Client: My starting design is a 64-residue minibinder: MKFTKEERKEIAELFFQELKRLSYEGERRYAELLPKDPIDADPVYVEYERQEKKMFAFYLYYLN

Its target is very short patch repair endonuclease from Rhodobacterales: MADIVTPEVRSRMMAAIGRRDTKPEIAVRKALHAAGFRFRVDVRKLPGAPDLALSKWRTAIFVHGCFWHRHGGCPKASVPATRPDFWAGKFASNVARDQRVQAALIEAGWKVVVIWECSISTSNMEASLLSLMNFIREGEPSTMIEIPQAATSNTVQAT

The predicted pose of the binder on its target:
Amino acid sequence: MADIVTPEVRSRMMAAIGRRDTKPEIAVRKALHAAGFRFRVDVRKLPGAPDLALSKWRTAIFVHGCFWHRHGGCPKASVPATRPDFWAGKFASNVARDQRVQAALIEAGWKVVVIWECSISTSNMEASLLSLMNFIREGEPSTMIEIPQAATSNTVQAT
Amino acid sequence: MKFTKEERKEIAELFFQELKRLSYEGERRYAELLPKDPIDADPVYVEYERQEKKMFAFYLYYLN
């Protein structure tokens, strides 16, 4: 796949993020800003109040914590050993709410991105951010991706 | 001041009880939104989520 950002833009993205523990949401904001994207944050007018929205590209971005939003197959999505009924209910509610929100955005013509925190926290960050930017520019309307892409959980699409 | 093992368990339980309370209130708030427009975000609900994460972190700290 062709690289849609120049080496200079890529360098500015990584420098803008910094070298220490930056929260995943902030890392995404800094990268998009450095790459020249215009966006809004905490977009409460949209289903689920996406962490970012790019109106020009009709793209909504959710930066998900792996534990609370149940990233499939992820070590950070552990299941607590005690109080299984509470956690089962809590996790089911979170997943159901996420699915409803994502479906509503897709039905309204938005592209949806779920970025899991594990994709931003270490050596995966640059590849994850490049995948995000490619989807913003080239993604099909009313589709969704997860970053990183899961083998079985990335089939929520309007088409 | 250091807490005994039993005191730490009691403190952890208080944080977990607060997590449960916040979870209940957050779900109640979300349910109030469903009949009107379930696609709209609610800042009060978002704040419940934030506080739940904080209480769980304190629970884990004192549990161990």

How does the binder sit?

Consultant: It uses two helices. On helix 1, Phe16 and Leu19 rest against the target's Phe86 and Trp87, while Glu13 and Glu27 pair with target Arg83 and Arg97. On helix 2, Tyr45 and Glu49 engage target Arg97, Glu52 pairs with target Lys90, and Phe56 meets target Phe67, Trp68 and Trp87. All structures and outcomes here are predictions, with no measurements behind them.

Client: What does Phe16Asp/Lys53Tyr do?

Consultant: Predicted binding is much weaker. Binder Phe16 normally covers target Arg83, Phe86 and Trp87, and binder Lys53 lies against target Trp68, but the variant cannot be placed reliably. A carboxylate probably suits that aromatic patch poorly, though either substitution could be responsible.

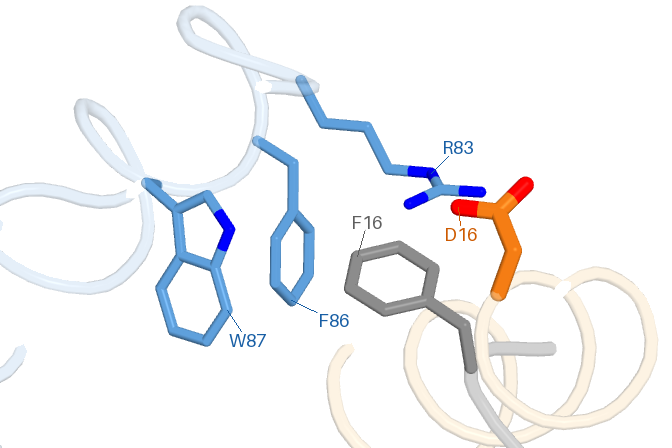
Phe16Asp is overlaid on the earlier pose, with the old side chain gray, the new one orange, and target Arg83, Phe86 and Trp87 blue. Dashes in these pictures mark polar contacts in a single prediction; the discussion ignores those that don't recur across predictions.

Client: And Lys20Gln/Leu34Glu/Tyr45Ala/Glu52Trp?

Consultant: A large predicted loss, with no dependable binding arrangement. Alanine cannot make binder Tyr45's hydrogen bond to target Arg97, nor tryptophan binder Glu52's salt bridge to target Lys90. The helix 1 substitutions alter residues beside target Phe86 and Arg100, so the cause is unresolved.

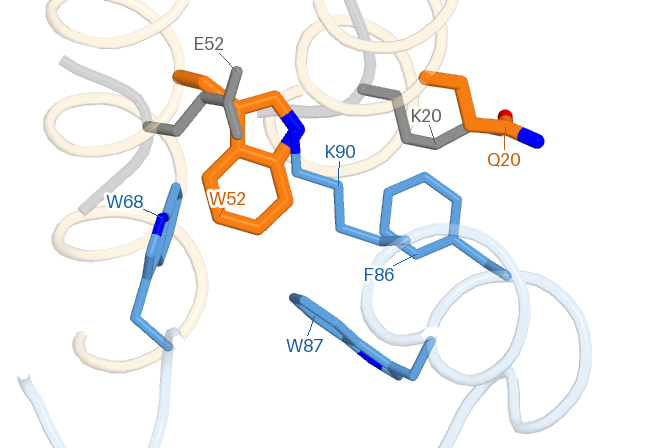
Glu52Trp and Lys20Gln appear with target Trp68, Phe86, Trp87 and Lys90.

Client: How about Leu19Val/Ile39Val/Tyr45Arg/Lys53Leu?

Consultant: Computed binding goes down sharply, and the placement becomes uncertain. The valines shorten side chains that reach target Phe86, Trp87 and Pro47, and leucine replaces the lysine against target Trp68. Arginine at binder position 45 might also repel target Arg97.

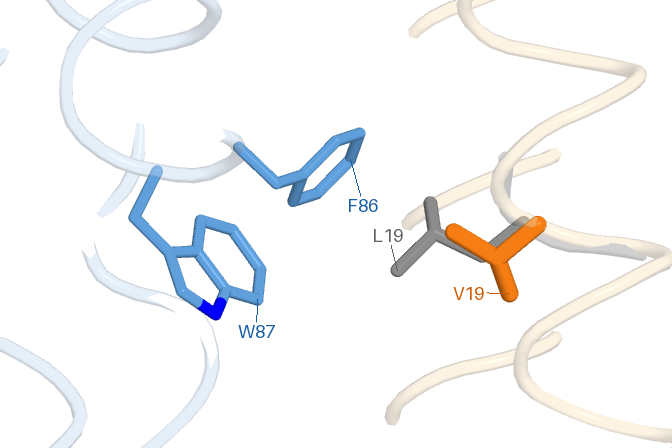
Leu19Val is superimposed on the earlier pose beside target Phe86 and Trp87.

Client: What happens with Lys2Asn, in the binder's N-terminal loop?

Consultant: Predicted binding is much stronger, and this becomes the template, the design that further substitutions build on. Neither side chain holds a lasting contact with the target. Elsewhere, binder Ile39 moves from target Pro47 to Lys45, and binder Pro43 meets target Arg44. These small changes do not readily explain the gain.

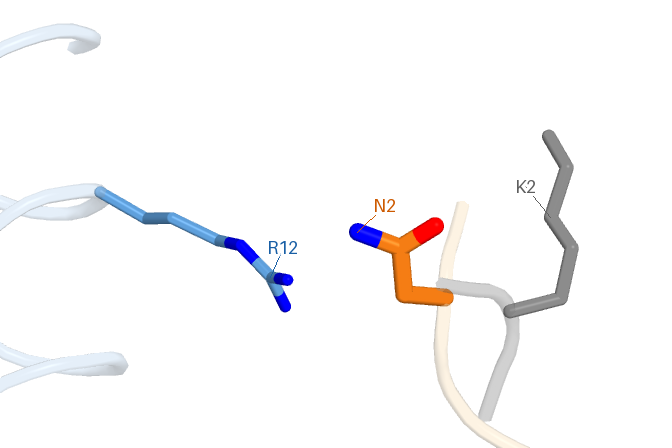
Lys2Asn is shown with target Arg12, the old binder overlaid on the new pose.

Client: And Lys54Leu, on helix 2?

Consultant: The modelled interaction gets weaker. The lysine only grazes target Ile17, whereas leucine settles against target Met14 and Ile17. However, the binder shifts, and its Tyr45 loses a hydrogen bond to target Asn94. The added hydrophobic contact may come at the expense of fit elsewhere.

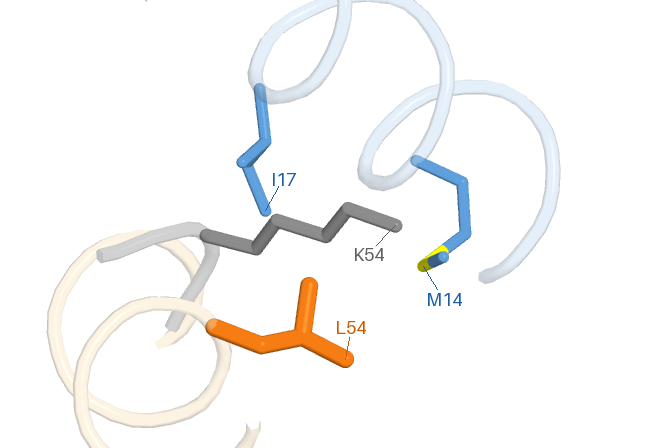
Lys54Leu appears beside target Met14 and Ile17.

Client: What about Val46Ile, on the same helix?

Consultant: It is expected to be a much weaker binder. Valine lightly contacts target Gly48, Ala49 and Arg97, while isoleucine leans on target Arg44. The binder moves, and its Asp42 loses a hydrogen bond to the backbone of target Gly48. There may be little room for an extra methyl group beside this target loop.

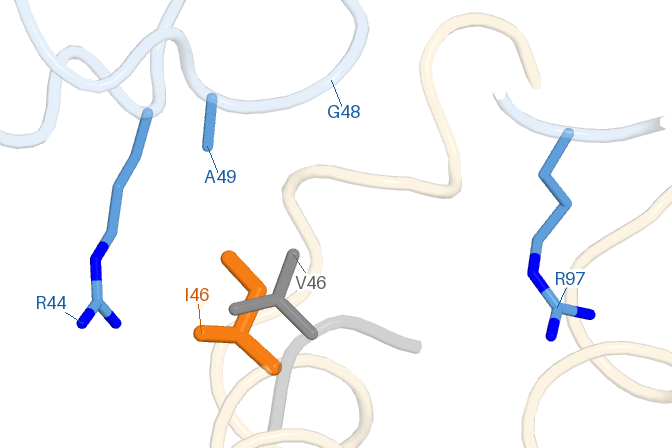
Val46Ile is drawn with target Arg44, Gly48, Ala49 and Arg97.

Client: How does Lys20Val fare, on helix 1?

Consultant: It brings a predicted loss. Both side chains touch target Phe86, but the pose changes and binder Asp42 again lets go of target Gly48. Valine is short, branches near the backbone and is less favorable in helices, so a longer side chain may fit better.

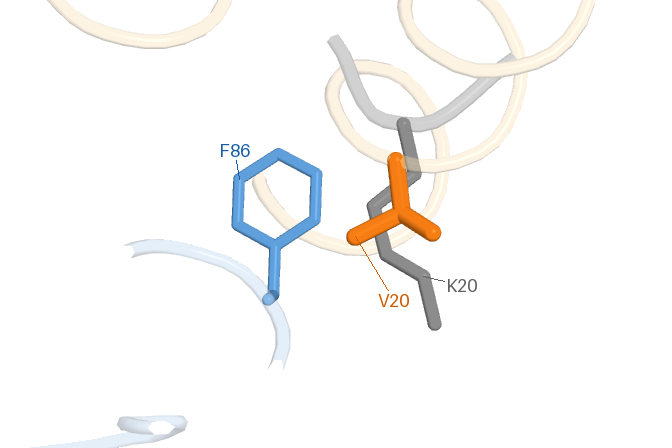
Lys20Val is shown next to target Phe86.

Client: And the trial with Asn2Ile/Glu27Ser?

Consultant: Computed binding goes far down, leaving no trustworthy pose. Binder Glu27 hydrogen-bonds to target Ser93 in the template, and serine may be too short to do so. The favorable binder Asn2 also disappears, so both substitutions are suspects.

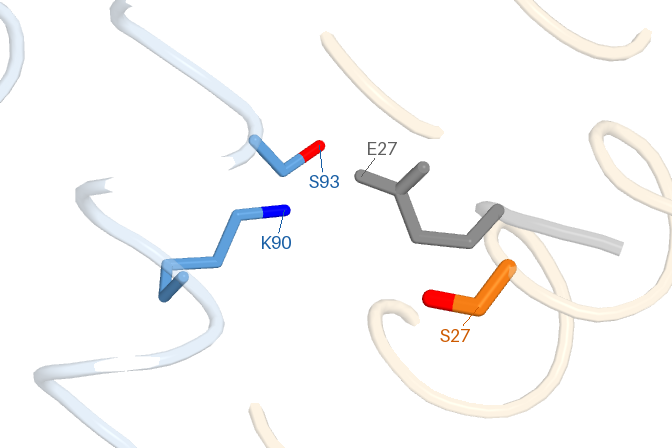
Glu27Ser appears with target Lys90 and Ser93.

Client: What comes of Glu49Gln/Phe58Val, both on helix 2?

Consultant: The modelled interaction gets much weaker. Binder position 49 trades a glancing contact with target His69 for one with Arg97. At binder position 58, phenylalanine lies on target Ala16 and Ile17, and the smaller valine on Met14 and Ile17. The binder's N-terminus reaches target Met13, but hydrogen bonds to target Lys90 and Gly48 vanish, apparently a poor exchange.

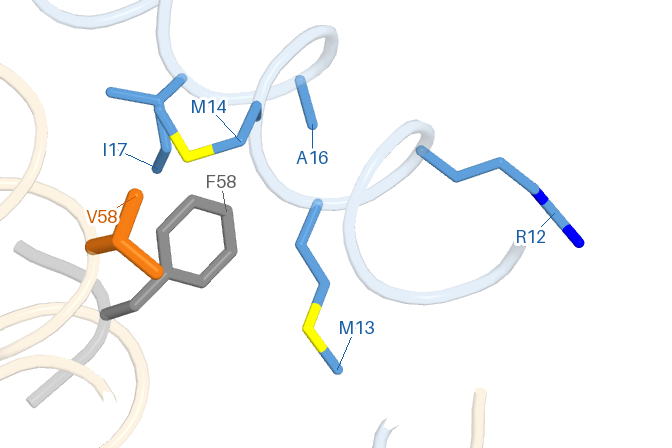
Phe58Val is drawn with target Arg12, Met13, Met14, Ala16 and Ile17.

Client: What about Phe16Met/Glu49Asp?

Consultant: Predicted binding is stronger, and both substitutions join the template. Binder Met16 keeps only target Arg83 among phenylalanine's partners, while binder Asp49 forms a salt bridge with target Lys90, where glutamate merely brushed target His69. In the shifted pose, binder Tyr24 meets target Phe86, and binder Tyr45 hydrogen-bonds to the backbone of target Ser93 and Asn94. The new charge pair may help, but neither substitution is tested alone.

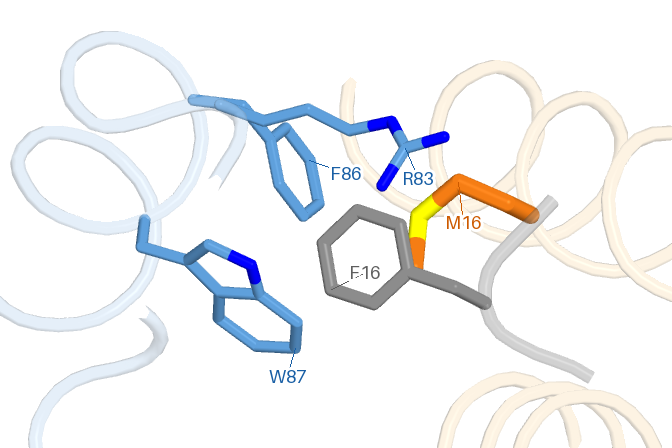
Phe16Met appears with target Arg83, Phe86 and Trp87.

Client: And Lys20Met/Pro43Ala/Glu47Asp/Asp49Asn?

Consultant: Computed binding goes up, making this the template. Binder Met20 spans target Arg83 as well as Phe86. On helix 2, positions 43 and 47 previously lacked stable contacts; now Ala43 rests on target Arg44 and Asp47 forms a salt bridge with it. Binder Asn49 holds target Lys90 through a hydrogen bond instead of a salt bridge. Better coverage of both arginines plausibly contributes, though the credit belongs to the set.

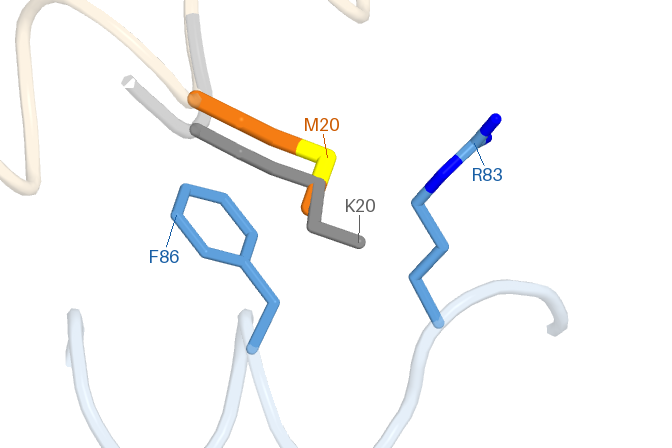
Lys20Met is shown beside target Arg83 and Phe86.

Client: What does Tyr24Arg/Asn49Glu/Arg50Lys/Lys54Leu do?

Consultant: Predicted binding is about the same, so the template stays. Binder position 24 leaves target Phe86, position 49 gives up its hydrogen bond to target Lys90, and position 50's salt bridge with target Asp42 fades to a light touch. Binder position 54 has no persistent partner either way. The contacts do not explain why these losses cost so little.

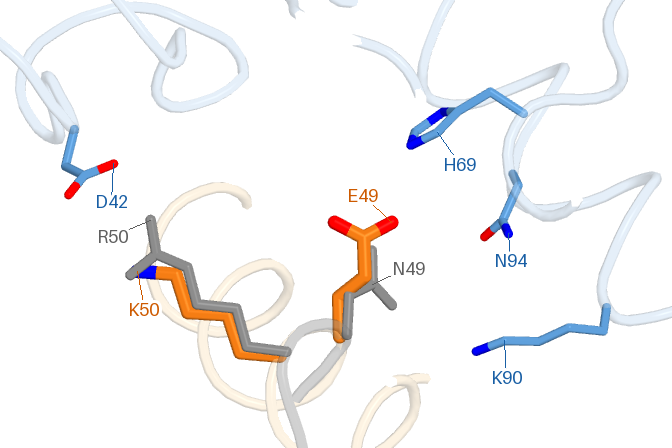
Asn49Glu and Arg50Lys appear with target Asp42, His69, Lys90 and Asn94.

Client: How about Met16Ile/Leu19Tyr/Asp42Ala/Tyr45Glu?

Consultant: That is a large predicted loss, with no credible docking. The helix 1 substitutions reshape the surface facing target Phe86 and Trp87. Alanine cannot reproduce binder Asp42's bonds to target Gly48 and Arg100, and glutamate lacks the ring that binder Tyr45 lays against target Arg97. Any of these could matter.

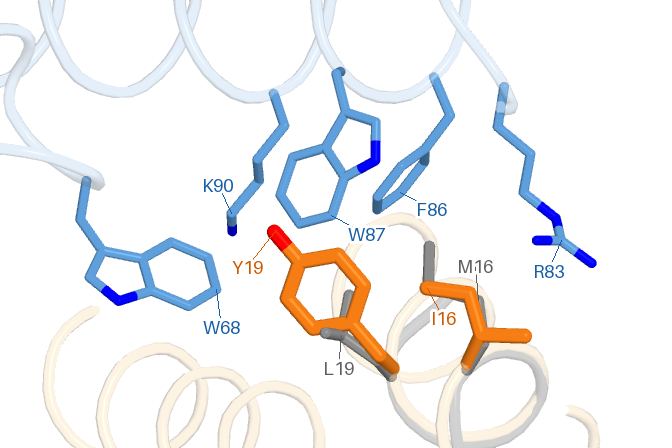
Leu19Tyr and Met16Ile are overlaid on the earlier pose with target Trp68, Arg83, Phe86, Trp87 and Lys90.

Client: And Glu27Ile/Asn49Arg?

Consultant: This variant is expected to be a far weaker binder, and its position is unresolved. In the template, binder Glu27 bonds to target Ser93 and Arg97, which isoleucine cannot do. Arginine also puts positive charge where binder Asn49 accepts a hydrogen bond from target Lys90. Both probably suit this basic surface poorly.

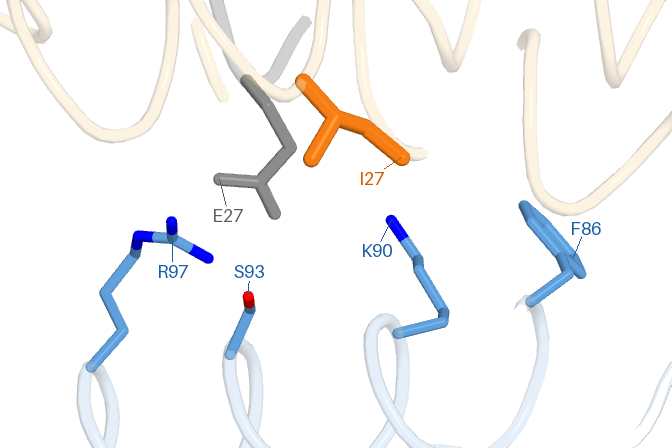
Glu27Ile is superimposed on the earlier pose with target Phe86, Lys90, Ser93 and Arg97.

Client: What happens with Met16Lys/Lys53Tyr?

Consultant: Computed binding drops steeply. Binder Met16 nestles against target Arg83, Phe86 and Trp87, whereas lysine finds no regular partner, perhaps because the arginine repels it. Binder Tyr53 keeps the contact with target Trp68 and adds Thr22 as the pose moves. Both trials containing Lys53Tyr also put a charge at position 16, so its own effect is unknown.

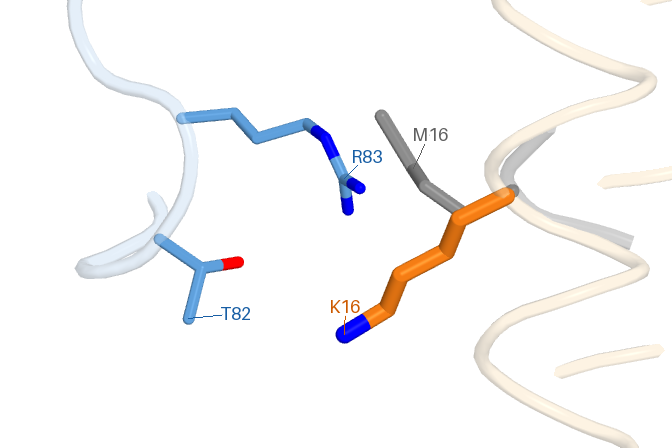
Met16Lys appears with target Thr82 and Arg83, the old binder overlaid on the new pose.

Client: And Tyr30Gly/Tyr45Phe/Asp47Glu/Glu52Asp?

Consultant: The modelled interaction gets far weaker, and no reliable complex emerges. Glycine removes binder Tyr30's contacts with target Arg97 and Arg100 and may loosen helix 1. Phenylalanine lacks the hydroxyl that binder Tyr45 offers target Asn94 and Arg97. The acidic swaps preserve charge but alter the reach toward target Arg44 and Lys90. Their individual costs cannot be separated.

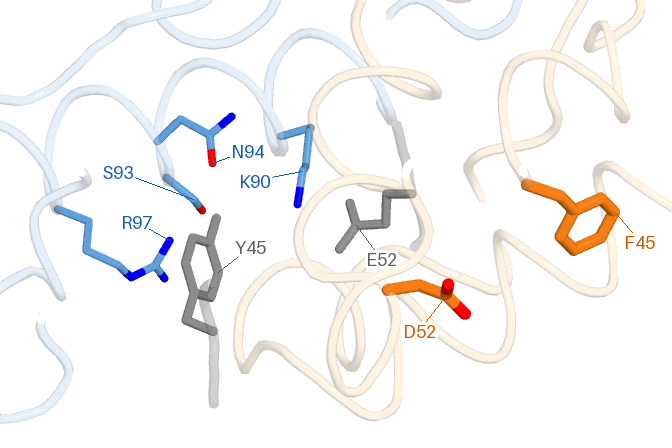
Tyr45Phe and Glu52Asp are overlaid on the earlier pose with target Lys90, Ser93, Asn94 and Arg97.

Client: Which design is best overall?

Consultant: The one carrying Lys2Asn/Phe16Met/Lys20Met/Pro43Ala/Glu47Asp/Glu49Asn, with a confidently modelled interface and much stronger predicted binding than the start. Its sequence is: MNFTKEERKEIAELFMQELMRLSYEGERRYAELLPKDPIDADAVYVDYNRQEKKMFAFYLYYLN

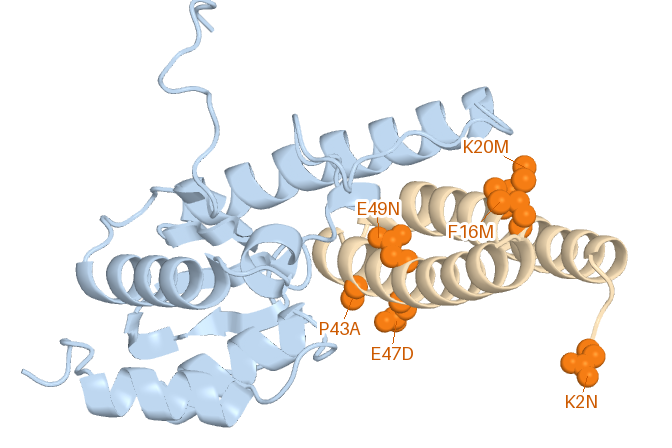
The whole complex shows the target in pale blue, the binder in pale orange, and side chains differing from the start as orange spheres.

Client: So what does this target want from a binder?

Consultant: The predictions favor hydrophobic side chains over the target's Phe67, Trp68, Phe86 and Trp87, supplied by binder Met16, Leu19, Met20 and Phe56. Around them, they favor acids facing the target's positive charges: binder Glu13, Glu27, Asp42, Asp47 and Glu52 pair with target Arg83, Arg97, Arg100, Arg44 and Lys90, respectively. Binder Tyr30 and Tyr45 add rings and hydrogen bonds around target Arg97, and Asp or Asn at binder position 49 reaches target Lys90. Binder Asn2 is also favored, for unclear reasons.

In the binder, the predictions argue most directly against Val20 and Ile46, while Leu54 loses alone and brings no gain in combination. Charge at position 16, arginine at 49, and replacement of Glu27 or Tyr45 also look unfavorable, though that evidence comes only from combined substitutions. Extra contacts tend not to pay when they pull binder Asp42 away from target Gly48.